Mutational analysis of a nanobody designed against FrpC

The target was the iron-regulated protein FrpC from Planktothrix, possibly a single domain of it.

Target sequence: MLSGDQGDDTLDGGEGNDILTGGQGNDWLVGAEGDDTLTGGAGNDRFYLASSFGNELITDFTNGADIIALTGGLTFEQLQITSFNDSTLIKIASSQQQLAELLGVDSRLIGKSNFVLG

Starting nanobody, numbered sequentially along the chain: QVQLQESGGGLVQAGGSLRLSCAGSGRTFSDLNLAWFRQAPGKEREFVSSIIGPSGFTVYRDSVKGRFTIARDNAANAVYLQMNSLKPEDTAVYYCAAQEFRDEDYYWGQGTQVTVSS

Co-folded model of the target and the binder:
Amino acid sequence: MLSGDQGDDTLDGGEGNDILTGGQGNDWLVGAEGDDTLTGGAGNDRFYLASSFGNELITDFTNGADIIALTGGLTFEQLQITSFNDSTLIKIASSQQQLAELLGVDSRLIGKSNFVLG
Amino acid sequence: QVQLQESGGGLVQAGGSLRLSCAGSGRTFSDLNLAWFRQAPGKEREFVSSIIGPSGFTVYRDSVKGRFTIARDNAANAVYLQMNSLKPEDTAVYYCAAQEFRDEDYYWGQGTQVTVSS
């Protein structure tokens, strides 16, 4: 469990299922291996995804404020973005590997502009 | 502004090793995401490896994992790519890249040629 509190923080969960909370400020959250729970908090936050990571639950992704960084060679064109209940699922289209759930985010609001190469 | 200078490229036989270096000026590397990309003739530039944030979390393209190691030396303001078990398909111009934690774009070096002969 990691918390950044105030200020712009970089949080790295490492191995295992971790809980990361950015807090206030613009934070960079790396859940890494394991199934992690990521909360950016206030500000403009960046959430890292890679095929070598586990499934990341992003609890408060805010369209227009937060961004998803694709690393490890992932590109937006490899992704499948689908609805799940009131949430958005992000998967690798070819393998159906789930990379993330954006809790409570309408999948119609998620497009290429929400991703950067990270 | 960040300036990046790669070195260490060259010609090597398949199965051999090279170590690429990237020296940085203008910014402290500990405040940046650092990455190596490569581009073979006629192909798009592709991700090779990155070292993310102050914790130094490392990410690798699957095809190089286990053969390449990225490392950062904050005191020298440098990042390295140790390339072992080189294959002809690793032949490319290798680029050092730096990204500020809030920016979407990379700053790029000029590139260093790596040629792996069979």

All structures and effects were computed rather than measured, by comparing predicted models of each complex.

1. The starting design served as the first template. R102S replaced a CDR3 arginine that formed a salt bridge with target D8. Carrying R102S, the binder was predicted to attach about as firmly as before. Serine only grazed target R46, while binder F101 gained contact with target D45. The salt bridge appeared dispensable, and the template was unchanged.

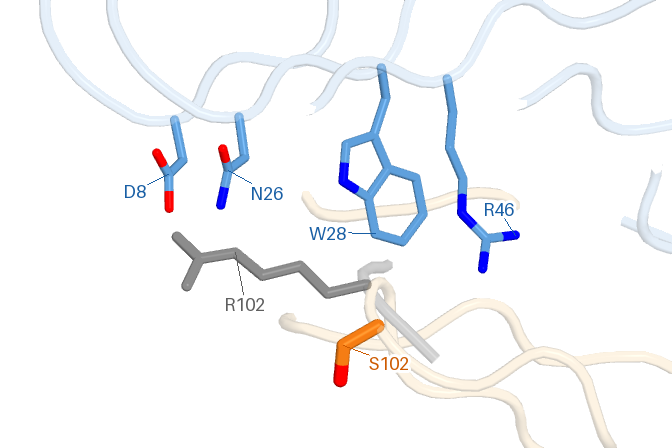
R102S near target D8 and R46, with the old side chain gray, the new one orange and target residues blue. In every panel, a dashed line is a polar contact in that particular model; the discussion ignores those that don't recur across predictions.

2. P54Q replaced a CDR2 proline that rested against target T10. Per the model, it probably lowered affinity, and it was dropped. The mutant could not be placed reliably, so contacts offered no explanation, although a long, flexible side chain may suit this spot poorly.

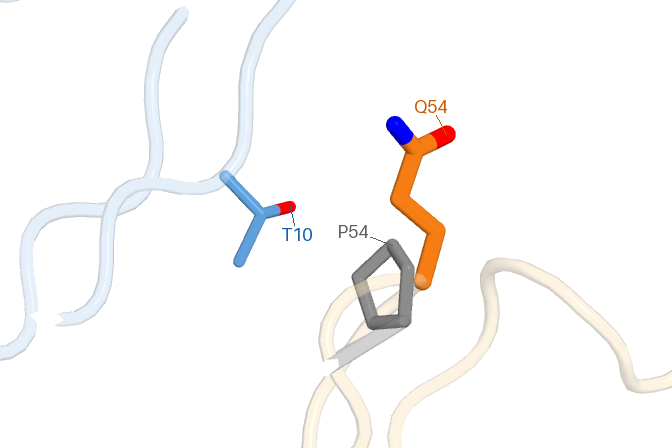
P54Q beside target T10.

3. I52F/F101Y/R102L altered CDR2 and CDR3 together. I52 had touched target Y48, F101 had met target W28 through packing and a backbone hydrogen bond, and R102 had paired with target D8. For this mutant, predicted affinity declined sharply. No dependable complex emerged, the loss could not be assigned to one mutation, and all three were discarded.

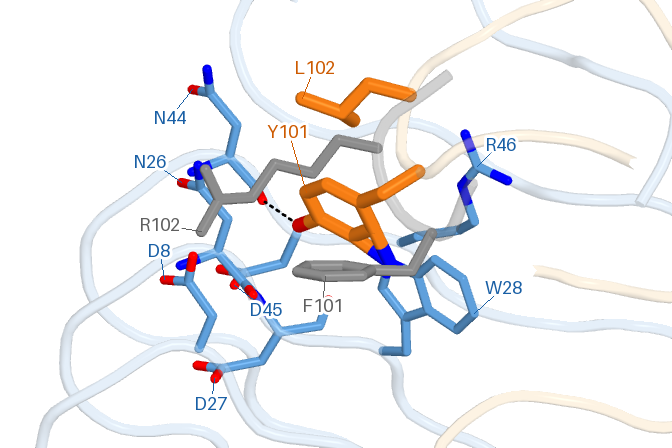
F101Y and R102L near target D8, W28 and R46.

4. F101T put a small polar residue in place of the CDR3 ring lying against target W28. Relative to the template, it seemed to strongly disfavor complex formation in the model and was rejected. The binder's position became uncertain; threonine was plausibly too short to cover the tryptophan.

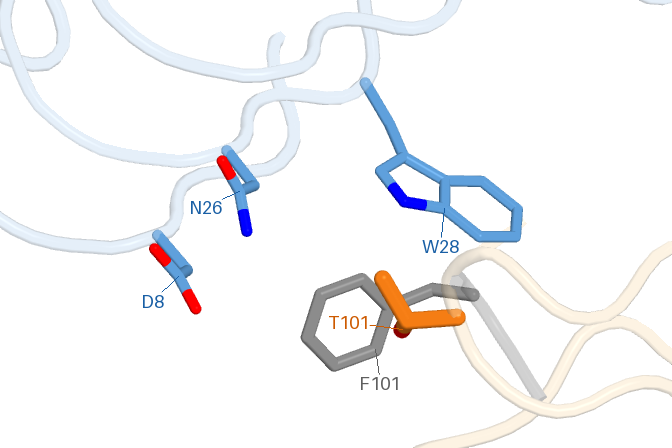
F101T, overlaid on the template's pose, near target D8, N26 and W28.

5. L32G/P54S/Y106F spanned all three CDRs. L32 had no consistent target contact, P54 touched target T10, and Y106 hydrogen-bonded to the backbone of target G118. Carrying these mutations, the binder was expected to attach more firmly, and it became the template. F106 packed against target L117 and G118, while G32 and S54 only brushed target W28 and T10, respectively. Binder N33 switched its hydrogen bond from target Y48 to the G118 backbone, and binder F101 reached target D9. Nonpolar packing at the target's C-terminal end may have helped, but no mutation was isolated.

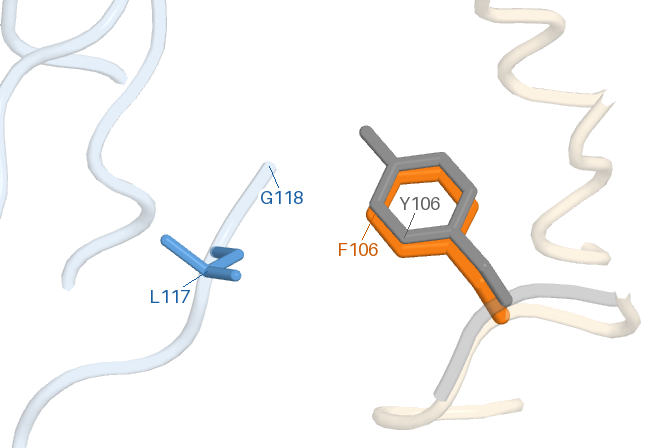
Y106F beside target L117 and G118.

6. E104S shortened a CDR3 glutamate that lay against target V116. Per the model, affinity was probably little altered, and the template was retained. Serine made only glancing contact with target R46, V116 and L117, suggesting that the glutamate had contributed little.

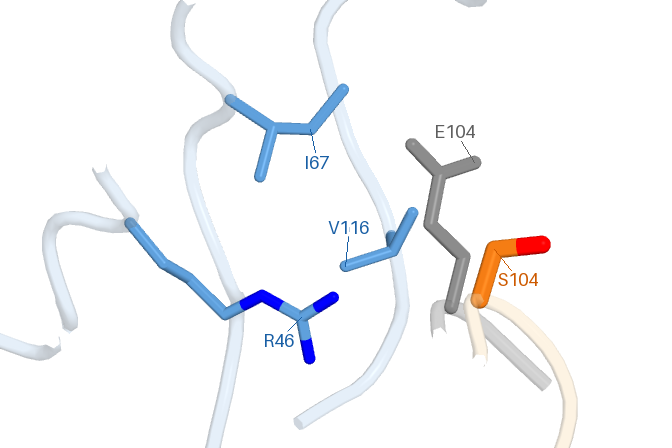
E104S near target R46, I67 and V116.

7. I52Y enlarged the CDR2 isoleucine, which now packed against both W28 and Y48 of the target. For this mutant, predicted affinity fell steeply, and I52 was kept. No reliable arrangement was found. A rigid ring may not fit against these two aromatic residues, which would also be consistent with the earlier mutant containing I52F.

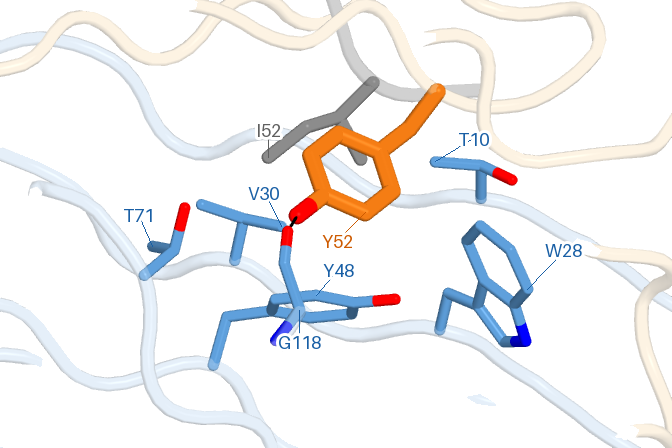
I52Y near target W28, V30 and Y48.

8. F101R replaced the CDR3 phenylalanine that contacted target D8, D9, N26, D27 and W28 and made a backbone hydrogen bond to W28. Relative to the template, it was predicted to favor complex formation and was carried forward. Arginine still packed against D8 and W28 and formed hydrogen bonds to target T10 and the backbones of D9 and N26. Binder R102 lost its salt bridge to D8, and binder Q99 lost a hydrogen bond to target R46. Unlike threonine, arginine probably had the length to cover the tryptophan, while its positive tip suited the acidic, polar surroundings.

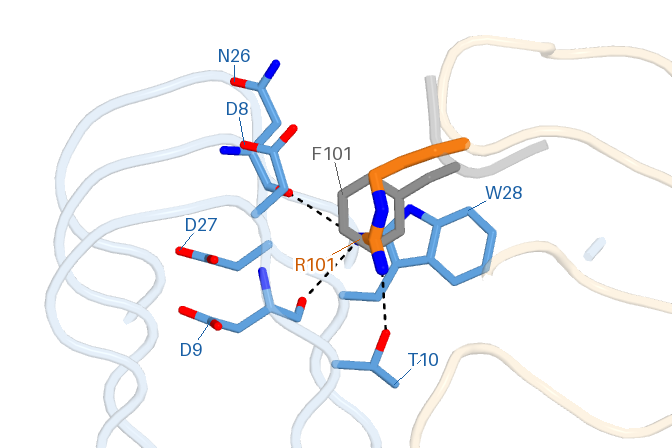
F101R among target D8, D9, T10, N26 and W28.

9. S54N changed a CDR2 serine that scarcely reached target T10. Carrying S54N, the binder was expected to attach with similar firmness, so the template stood. Asparagine made the same marginal contact, apparently adding nothing useful.

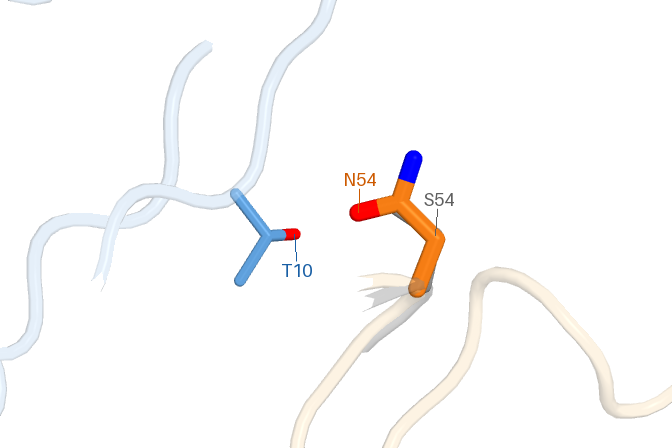
S54N beside target T10.

10. S50D changed a CDR2 serine that by now only skimmed target T71. Per the model, it probably boosted affinity, and the mutant became the template. Aspartate hydrogen-bonded to T71; binder V59 also gained packing against target F53, and binder Q99 regained its bond to target R46. The longer side chain likely reached the threonine more readily.

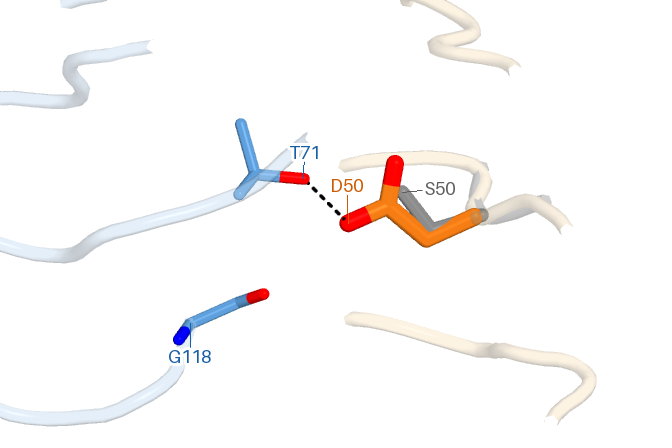
S50D near target T71 and G118.

11. S54N/S55T/D103P combined two CDR2 mutations with one in CDR3. S54 had grazed target T10, S55 had hydrogen-bonded to target D12, and the D103 backbone had bonded to target R46. For this mutant, modelled affinity declined, and it was set aside. N54 remained marginal, and T55 kept the D12 bond while packing against T10. P103, however, had no consistent contact, and binder E104 lost touch with target V116. Proline may have distorted CDR3, though this mutant alone could not establish that.

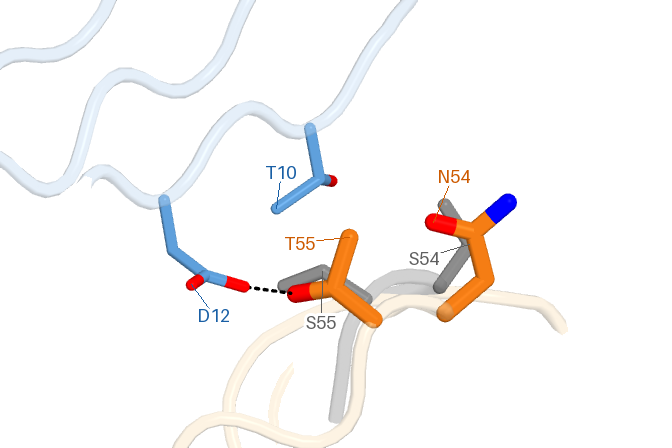
S54N and S55T beside target T10 and D12.

12. D50N removed the charge from the CDR2 aspartate bonded to target T71. Relative to the template, it seemed to leave predicted complex formation essentially unaffected, and D50 stayed. Asparagine kept the T71 bond and added one to the backbone of target G118. Reach and hydrogen bonding thus appeared to matter more than charge.

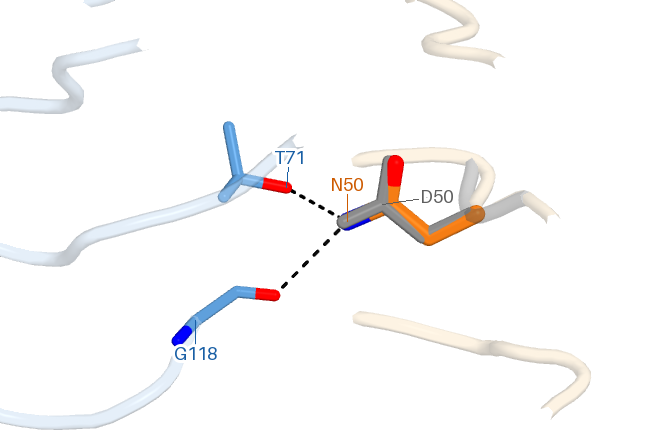
D50N near target T71 and G118.

13. S55T, tested alone, added a methyl group to the CDR2 serine bonded to target D12. Carrying it, the binder was predicted to attach about equally firmly, and it was not adopted. Threonine preserved the bond, as its hydroxyl would allow, and packed against target T10. With S54N and S55T each neutral separately, D103P became the likeliest cause of the decline in mutant 11.

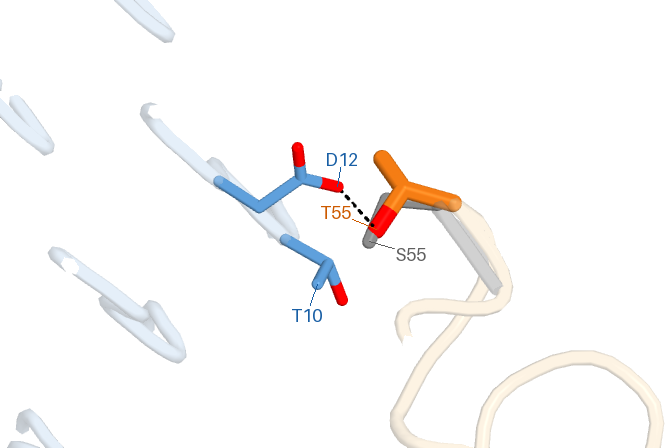
S55T beside target T10 and D12.

14. E104L made the CDR3 residue resting on target V116 nonpolar. Per the model, it probably raised affinity, and it joined the template. Leucine touched the same valine, so the gain involved no new partner. A hydrophobic side chain presumably matched this strand residue better than either charged glutamate or small, polar serine.

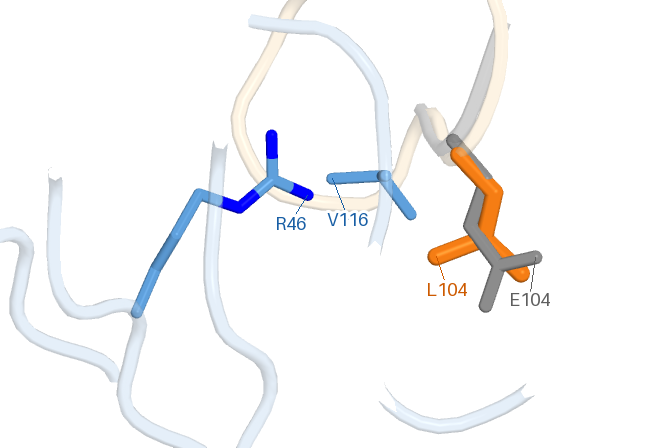
E104L near target R46 and V116.

15. N33Q/S54A/S55D altered CDR1 and CDR2. N33 had packed against target W28 and bonded to the target G118 backbone, S54 had brushed target T10, and S55 had touched T10 and bonded to target D12. For this mutant, predicted affinity dropped greatly, and it was discarded. Q33 kept its contacts and added a bond to target Y48, but A54 and D55 made no steady contact. Binder V59 lost target F53, and binder Q99 lost its bond to the target L117 backbone. Repulsion between D55 and D12 was a plausible cause, though untested in isolation.

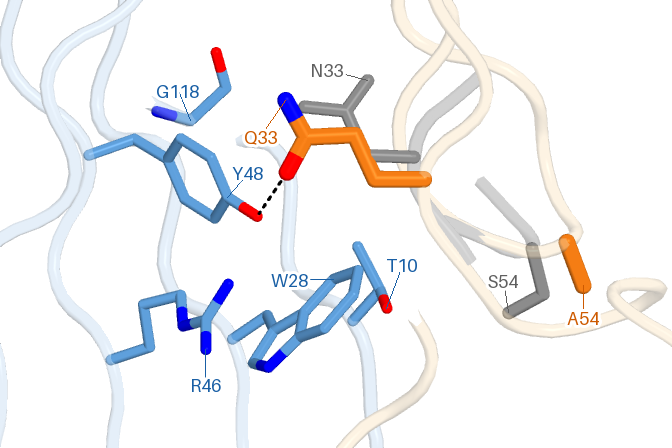
N33Q and S54A near target T10, W28, Y48 and G118.

16. G32I/D50L/S55H changed the CDR1 glycine that grazed target W28, the CDR2 aspartate bonded to target T71, and the CDR2 serine that met target T10 and D12. Relative to the template, it was predicted to strongly disfavor complex formation and was not kept. The complex could not be modelled with confidence. Added bulk or lost hydrogen bonds might have been responsible, but the effects were inseparable.

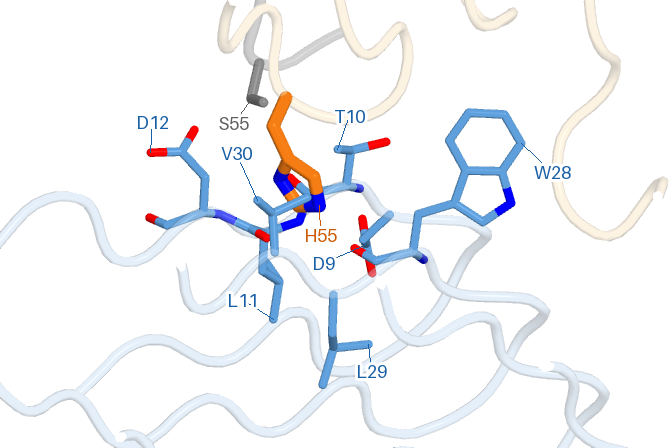
S55H, overlaid on the template's pose, near target T10, D12 and V30.

The best design was mutant 14, carrying L32G/S50D/P54S/F101R/E104L/Y106F. It had a confidently modelled interface and was predicted to bind far better than the starting nanobody.

Final sequence: QVQLQESGGGLVQAGGSLRLSCAGSGRTFSDGNLAWFRQAPGKEREFVSDIIGSSGFTVYRDSVKGRFTIARDNAANAVYLQMNSLKPEDTAVYYCAAQERRDLDFYWGQGTQVTVSS

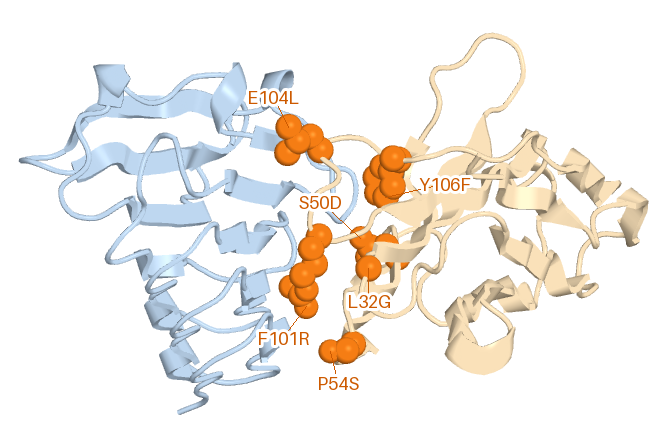
The final complex, with the target pale blue, the binder pale orange and mutated side chains as orange spheres.

Overall, the predictions favored a binder that covered the target's exposed hydrophobic residues and hydrogen-bonded around them. At binder position 101, a long side chain was preferred, with arginine best at lying against target W28 while bonding to D9, T10 and N26. Binder I52 suited target W28 and Y48, and nonpolar L104 and F106 suited target V116 to G118, although F106 was tested only in combination. Aspartate or asparagine at binder position 50 served target T71, and serine or threonine at 55 served target D12. Binder F37, F47, F57 and V59 supplied further packing and Q99 a hydrogen bond, but these were never varied.

The predictions argued against tyrosine at binder position 52, threonine at 101 and glutamine at 54. On evidence from combined mutants only, they also disfavored proline at 103, an acid facing target D12, and bulkier residues at 32, 50 and 55 together.